The starting design was a 112-residue nanobody modelled against a thioredoxin domain-containing protein from diatoms (Bacillariophyta), possibly just one domain of it. Every structure and binding outcome here was predicted by computer, not measured.

Target: MVVPAIKPGEVVHCSSEEDYFEILQLAGDKLVVVDCFAEWCPPCKAIAPVFEAFARQHPQVVFLKVDVDHVPTIKSILSVWAMPTFAFVKHGSKVGSFVGAKESMLKYGIENDGNVGICSSCAIM

Starting nanobody, numbered sequentially along the chain: EVQLVESGGGLVQAGGSLRLSCVASGIIIESHILAWYRQPPGNERDWVATIMGENTYYADSVKGRFTVSRDNAKNTLYLQMNSLEPEDTATYYCWDLKNKIWGQGTLVTVSS

Here is the predicted structure of the unmutated complex.
Amino acid sequence: MVVPAIKPGEVVHCSSEEDYFEILQLAGDKLVVVDCFAEWCPPCKAIAPVFEAFARQHPQVVFLKVDVDHVPTIKSILSVWAMPTFAFVKHGSKVGSFVGAKESMLKYGIENDGNVGICSSCAIM
Amino acid sequence: EVQLVESGGGLVQAGGSLRLSCVASGIIIESHILAWYRQPPGNERDWVATIMGENTYYADSVKGRFTVSRDNAKNTLYLQMNSLEPEDTATYYCWDLKNKIWGQGTLVTVSS
Repeated sequence: MVVPAIKPGEVVHCSSEEDYFEILQLAGDKLVVVDCFAEWCPPCKAIAPVFEAFARQHPQVVFLKVDVDHVPTIKSILSVWAMPTFAFVKHGSKVGSFVGAKESMLKYGIENDGNVGICSSCAIM
Repeated sequence: EVQLVESGGGLVQAGGSLRLSCVASGIIIESHILAWYRQPPGNERDWVATIMGENTYYADSVKGRFTVSRDNAKNTLYLQMNSLEPEDTATYYCWDLKNKIWGQGTLVTVSS
């Protein structure tokens, strides 16, 4: 599959590890938020419109969606063990992640440049 | 013409080490996304490792045992394979994502 261009305000759909790596390279210094989902996952479907809305609200952030059952390489790279997992990537490295369809954690991660794992006050997650 | 040529394969005992090389010509690999794949006998080609800039990525089955690197001066991609297991037996290929070009492969056989 040909790697699609990043379009600000839109979710990019990743269908291969090649897509993933090319999108990370194209993102440069931008935060990349990865929605790791599976087709069988009702919470993944429920949060998808929220993810799309965040993409429209944050055109400076790259929003990437990956079906980890079809791209197991990405599941391995991001250490995904449950769905949905939202991973935050900067300069090709995962800087944070969380499991679950948690809109407030997604918002927090986007606003804090992906640093969800260092928030001492995130008890309200 | 863009070419990738793998070398360094051979027969090695379990627990041993090998270093594979992939020499590129017709491209400058420094800015390219490069990967190693392997094809075990009678099986599909599996992803092993990728290098992108200064970042490296590994399949779970090889993490901690394999290291991908490159030498920009020699235009060469490397795969250092340590603690080899019989399950690592495969033909190893390098891959340039930008040009979508495979090398010809180098056979690694790990005996018990």

The binder gathered Ile33 (CDR1) and Thr50, Met52 and Tyr57 (CDR2) around the target's helical Phe21. Binder Tyr37, Trp95 and Leu97 faced target glutamates on that helix. Framework Trp47 and Asp60 met a second target helix at Thr73, Ser76 and Ile77, and binder Asn55 reached target residues 91 to 93. This design was the initial baseline, the best so far against which each variant was compared.

The first variant was p.Ile33Val + p.Asn55His + p.Leu97Ile. Ile33 had packed on target Phe21 and Gln25, Asn55 had hydrogen-bonded to target Ser93 and the His91 backbone, and Leu97 (CDR3) had rested on target Glu18 and Glu22. The prediction flagged an affinity loss. His55 kept the hydrogen bonds, but the shorter Val33 lost Gln25 and Ile97 traded Glu22 for Phe21. Thinner packing may have mattered, though no mutation could be singled out.

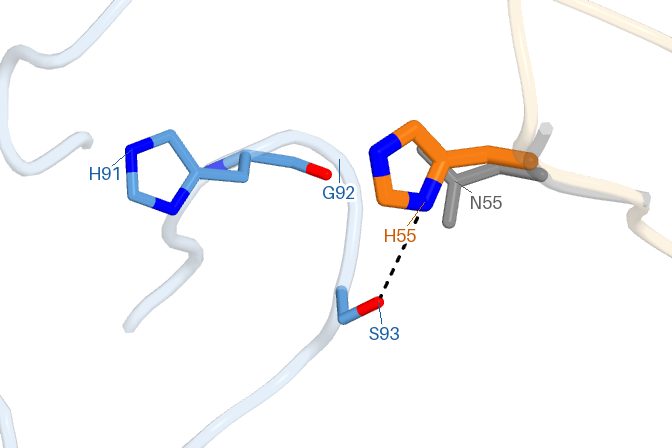
Close-up of p.Asn55His by target His91, Gly92 and Ser93, with the old side chain gray, the new one orange and target residues blue. Here and below, any dashes link polar atoms that lie close in one sampled model; the text goes by what most predictions agree on, which may be fewer bonds.

In p.Ile33Phe + p.Tyr57Leu + p.Leu97Asn, the replaced residues included Tyr57, which had packed on target Phe21 and Ile77 and hydrogen-bonded to the Gly92 backbone. Predicted binding was far weaker than the baseline's. No reliable pose emerged, perhaps because the nonpolar surface facing the helix was reshaped so widely.

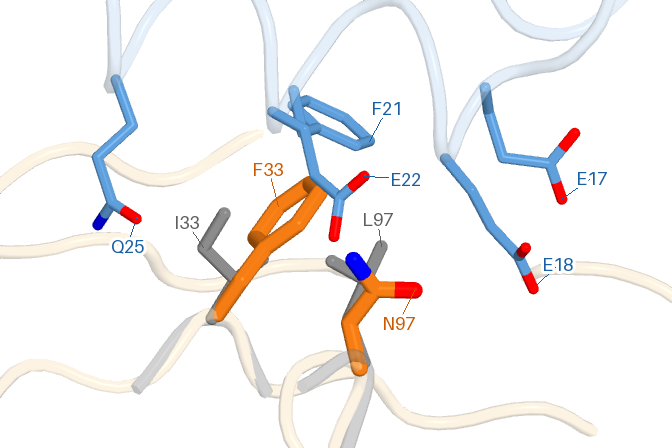
p.Ile33Phe and p.Leu97Asn, overlaid on the baseline pose near target Glu18, Phe21 and Glu22.

The mutation p.Gly53Pro changed a CDR2 glycine with no lasting target contact. Its predicted effect was weaker binding. Pro53 made no steady contact either, while binder Ile33 lost its packing and Asn55 its bond to target His91. Proline restricts the backbone and may have displaced these neighbours.

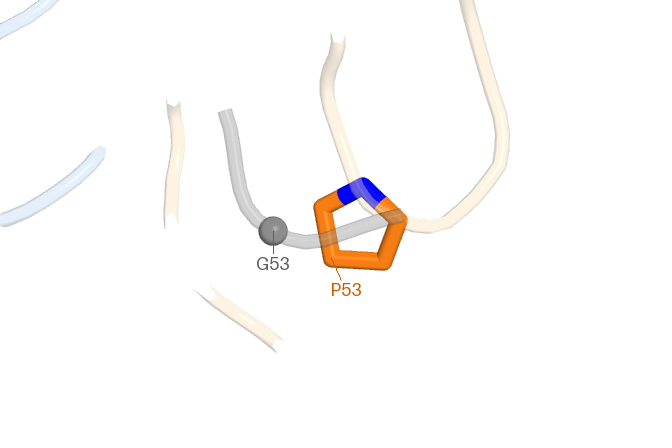
p.Gly53Pro, with no target residue near enough to draw.

With p.Asn55Lys, lysine replaced the amide that lay against target Gly92 and bonded to His91 and Ser93. This binder was predicted to underperform the baseline. Only the Ser93 bond survived, and binder Met52 left target Phe21. The long, charged chain probably fitted this spot less well.

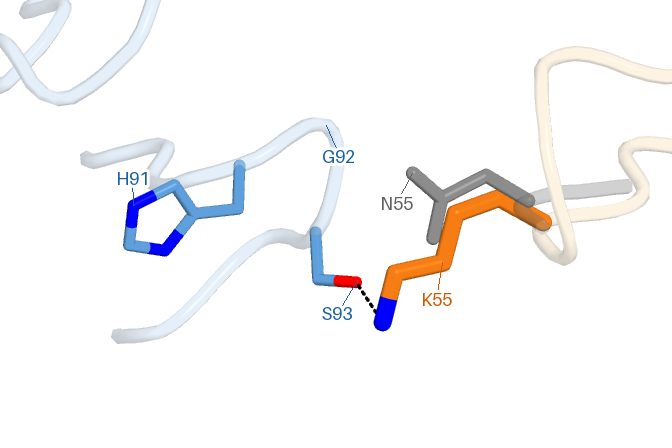
p.Asn55Lys beside target His91, Gly92 and Ser93.

The variant p.Ser31Asp + p.Ile33Asp + p.Lys100Leu altered Ile33 along with Ser31 (CDR1) and Lys100 (CDR3), which had grazed target Gln25 and Glu22 respectively. It was expected to weaken the complex greatly. The model could not place the binder with confidence. Adding acids and removing a lysine beside a glutamate-rich helix plausibly caused repulsion.

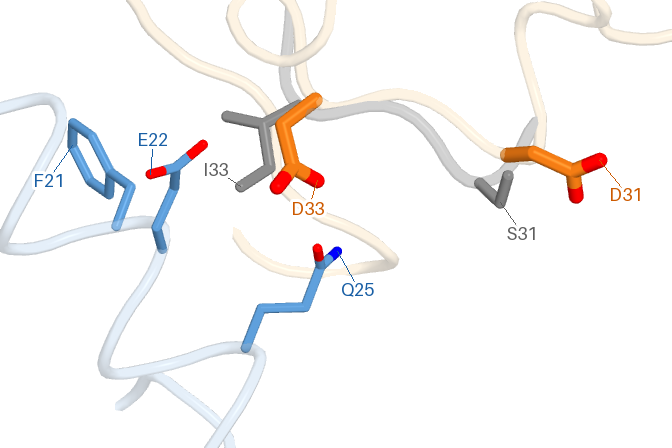
p.Ile33Asp and p.Ser31Asp, overlaid on the baseline pose near target Phe21, Glu22 and Gln25.

In p.Ile33Tyr + p.Thr50Tyr + p.Tyr58Gln, Ile33 and Thr50 had both touched target Phe21, while Tyr58 (CDR2) had only brushed target Ser76. The computed outcome was a large loss of engagement. The pose was uncertain, and two tyrosines may have overfilled the space around Phe21.

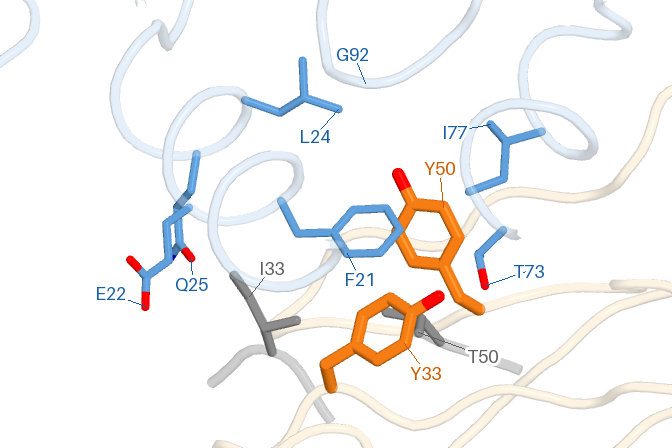
p.Ile33Tyr and p.Thr50Tyr near target Phe21, Leu24 and Gln25.

Next, p.Ile33Arg + p.Met52Gln + p.Tyr57Phe replaced residues surrounding target Phe21, of which Met52 had also packed on target Leu24. A large affinity loss was flagged in the prediction. No dependable pose was found. Charged and polar groups beside the target's ring were a possible cause, but the mutations could not be separated.

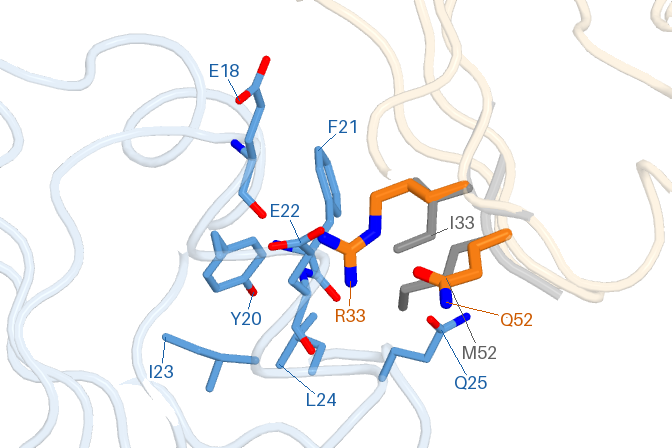
p.Ile33Arg and p.Met52Gln, overlaid on the baseline pose near target Phe21, Leu24 and Gln25.

The variant p.Ile33Leu + p.Tyr57Thr + p.Tyr58Arg again changed Ile33 and Tyr57 on target Phe21, plus the marginal Tyr58. Its modelled bond with the target was weaker than the baseline's. Leu33 preserved the isoleucine's contacts, but Thr57 merely skimmed target Gly92 and Ser93, and Arg58 held no contact. Losing the ring at 57 seemed the likeliest cause, despite new Phe21 packing by binder Trp95 and Leu97.

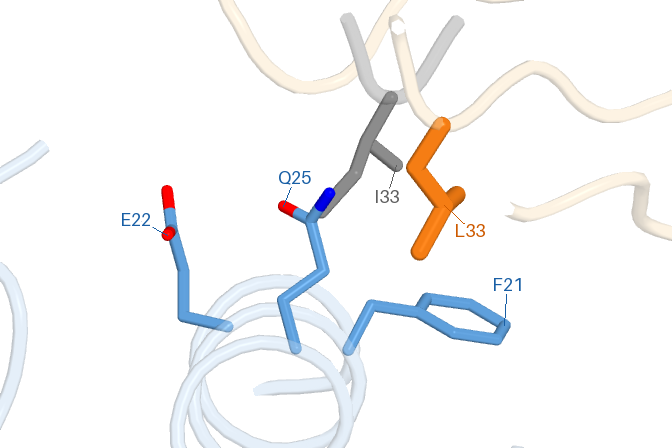
p.Ile33Leu beside target Phe21, Glu22 and Gln25.

In p.Tyr57Arg + p.Tyr58Trp + p.Lys100Leu, the ring spanning target Phe21 and Ile77 changed together with two residues at the interface's fringe. The expected effect was much weaker binding. The binder had no trustworthy placement, possibly because a charge now faced that hydrophobic patch.

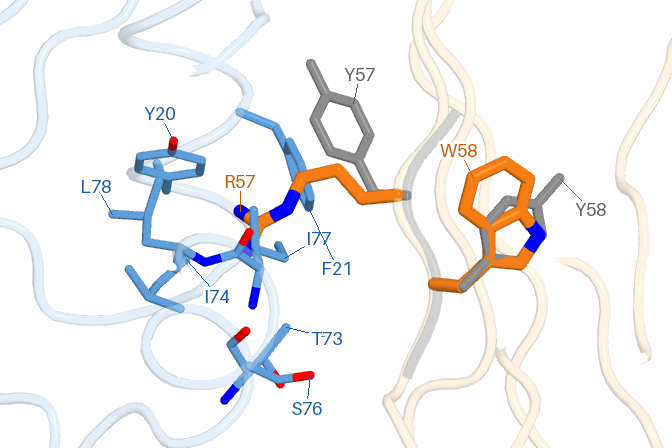
p.Tyr57Arg and p.Tyr58Trp, overlaid on the baseline pose near target Phe21, Ser76 and Ile77.

On its own, p.Leu97Ile swapped the leucine on target Glu18 and Glu22 for its isomer. The binder was predicted to perform about like the baseline, which was retained. Ile97 kept both contacts and added target Phe21, while binder Asp60 lost its backbone bond to target Ser76. Either aliphatic shape apparently served, so the first variant's loss more likely came from its other mutations.

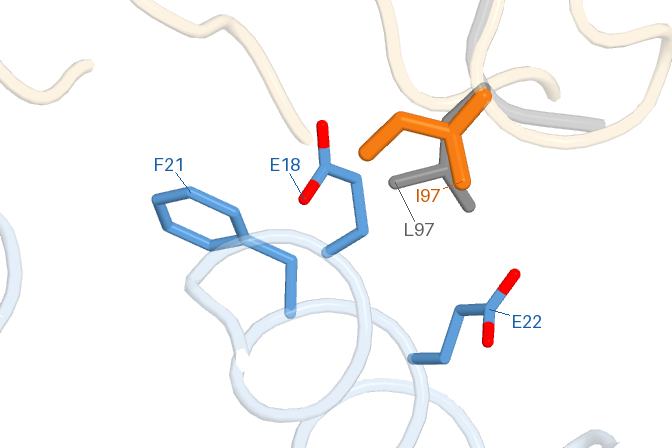
p.Leu97Ile beside target Glu18, Phe21 and Glu22.

The variant p.Asn55His + p.Leu97Arg + p.Lys100His changed the binder's link to target His91 and Ser93, and two CDR3 residues by target Glu22. It was expected to weaken the complex severely. No credible pose remained to explain why, but an arginine near the glutamates did not suffice in this combination.

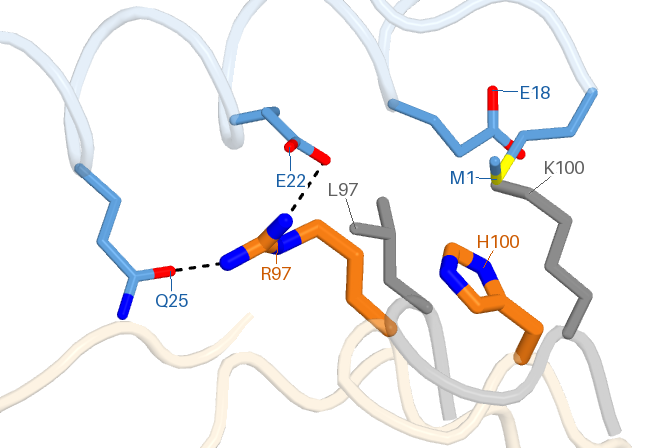
p.Leu97Arg and p.Lys100His near target Met1, Glu18 and Glu22.

Alone, p.Tyr57Arg replaced the ring against target Phe21 and Ile77. The predicted outcome for engagement was a large loss. The pose again became unreliable, so this mutation could have accounted for the earlier combination containing it. A flexible, charged chain presumably suited the nonpolar patch poorly.

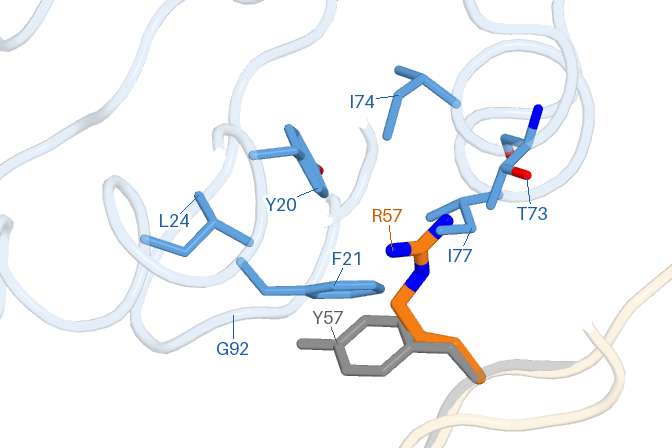
p.Tyr57Arg, overlaid on the baseline pose near target Phe21, Leu24 and Ile77.

With p.Ala59Gly, a CDR2 residue that scarcely reached target Ser76 lost its methyl group. The prediction flagged essentially no affinity change, and the baseline stood. Gly59 made the same glancing contact, suggesting the methyl had contributed little.

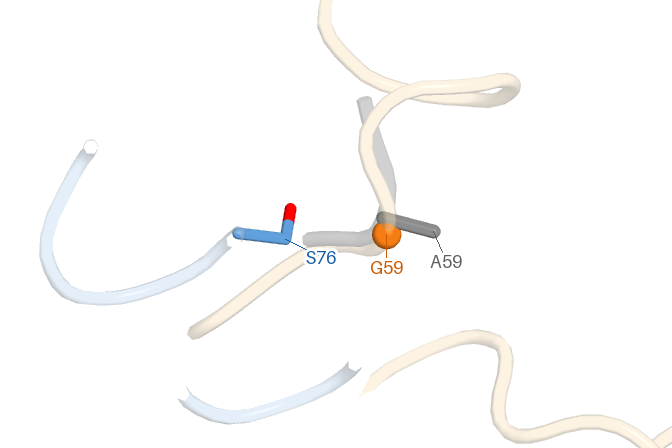
p.Ala59Gly beside target Ser76.

The mutation p.Met52Ser shortened the side chain lying on target Phe21 and Leu24. Computed binding was weaker than in the baseline. Ser52 held no contact and binder Asn55 slipped off target Gly92, although framework Trp47 gained Phe21. With the rest of the loop unchanged, the lost packing apparently went uncompensated.

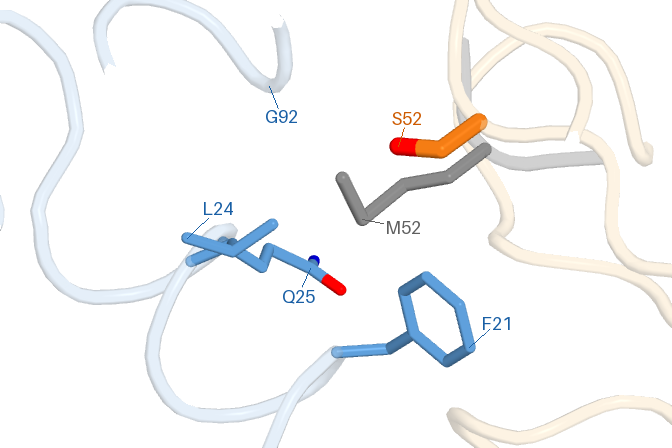
p.Met52Ser near target Phe21, Leu24 and Gln25.

Taken alone, p.Tyr57Phe removed the hydroxyl from the residue that packed on target Phe21 and Ile77 and bonded to Gly92. The predicted effect was stronger binding, and this became the baseline. Phe57 kept the packing without the hydrogen bond. Binder Trp47 gained target Glu17 and Leu97 gained Phe21, while Met52 left Phe21 and Asn55 left Gly92. The ring seemed to be what mattered, perhaps settling better without a polar group to satisfy. This also pointed to the mutations at 33 and 52 in the earlier Phe57 variant.

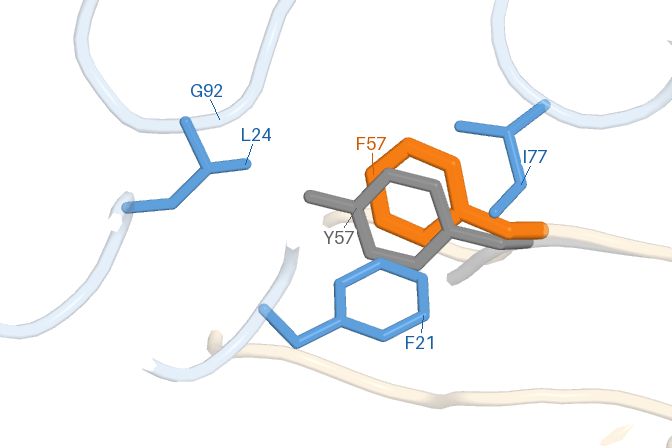
p.Tyr57Phe among target Phe21, Leu24, Ile77 and Gly92.

On that background, p.Glu54Arg reversed the charge of a CDR2 residue with no steady target contact. The binder was predicted to outperform the baseline and replaced it. Arg54 also stayed clear of the target, so contacts did not explain the gain. Longer-range attraction to the acidic helix was one possibility.

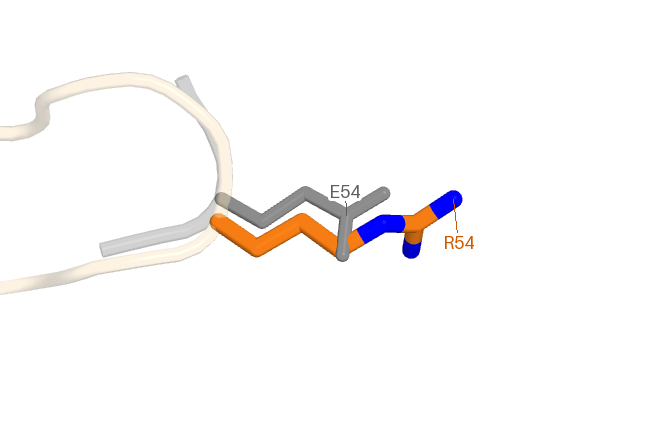
p.Glu54Arg, with no target residue within drawing distance.

In p.Met52Gly + p.Asn55Ile + p.Lys98Arg, Met52 had by now been resting on target Leu24 and Gly92, Asn55 had bonded to the target His91 backbone, and Lys98 (CDR3) had no stable contact. The variant was expected to strengthen the complex and became the baseline. The pose shifted: Gly52 grazed target Gln25, Ile55 packed on it, and Arg98 formed a salt bridge with target Glu18. Framework Tyr37 and Trp47 gained contacts with target Thr73 and Ser76 respectively. The new pose may explain why shrinking residue 52 was tolerated here, unlike with serine, but no single mutation could be credited.

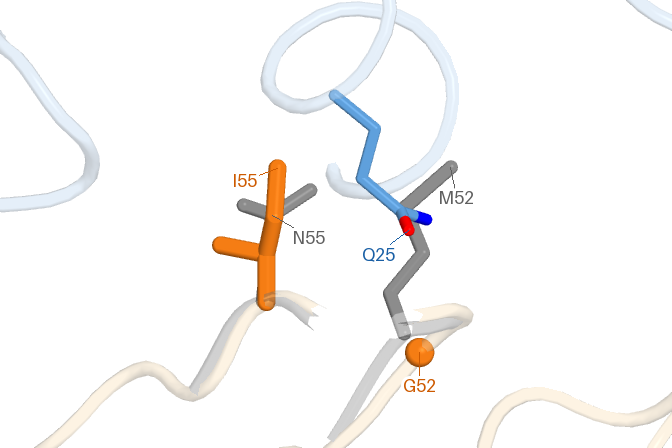
p.Met52Gly and p.Asn55Ile near target Gln25, with the old binder overlaid on the new pose.

In this setting, p.Gly53Pro changed a glycine that now lightly touched target Gln25. The predicted outcome was a large loss of engagement, even though Pro53 packed on Gln25 and binder Arg54 bonded to its backbone. The added contacts did not explain the result. As before, the loop may have needed glycine's backbone freedom.

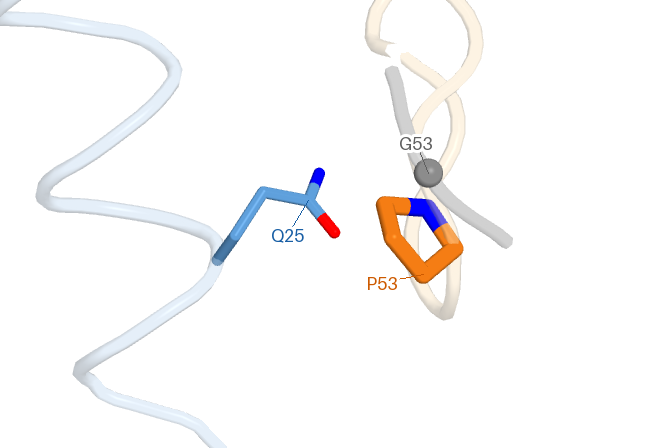
p.Gly53Pro beside target Gln25.

The best design carried p.Met52Gly + p.Glu54Arg + p.Asn55Ile + p.Tyr57Phe + p.Lys98Arg. It was predicted to bind far better than the start, with a confidently modelled interface.

Final nanobody: EVQLVESGGGLVQAGGSLRLSCVASGIIIESHILAWYRQPPGNERDWVATIGGRITFYADSVKGRFTVSRDNAKNTLYLQMNSLEPEDTATYYCWDLRNKIWGQGTLVTVSS

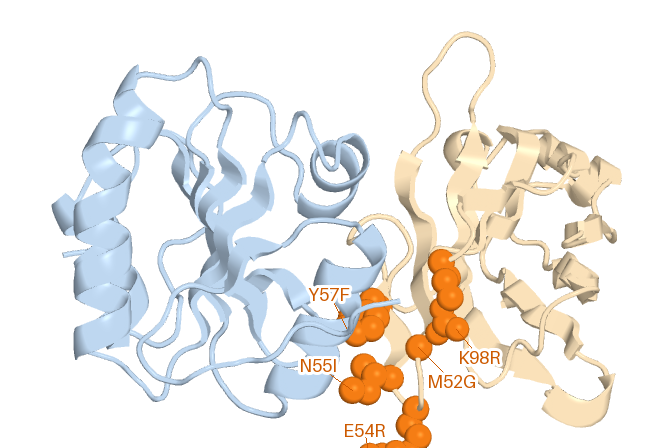
The whole final complex, with the target pale blue, the binder pale orange and side chains differing from the start as orange spheres.

Overall, the predictions favored a largely nonpolar cradle for target Phe21, built from binder Ile33, Trp47, Thr50, Phe57 and Leu97. Position 57 did best with phenylalanine, which ultimately also covered target Leu24, Gln25 and Gly92, while 97 accepted leucine or isoleucine. Polar partners ringed this core: binder Tyr37 and Trp95 bonded to target Glu17, Arg98 paired with target Glu18, Lys63 bonded to target Ser93, and the Trp47 backbone bonded to target Ser76. Arginine was favored over glutamate at 54, while Gly52, Ile55 and Arg98 were supported only as a set.

The predictions disfavored proline at 53, arginine at 57, and lone changes to serine at 52 or lysine at 55. Every variant with a charged or aromatic residue at 33 also fared far worse, although that position was never changed alone.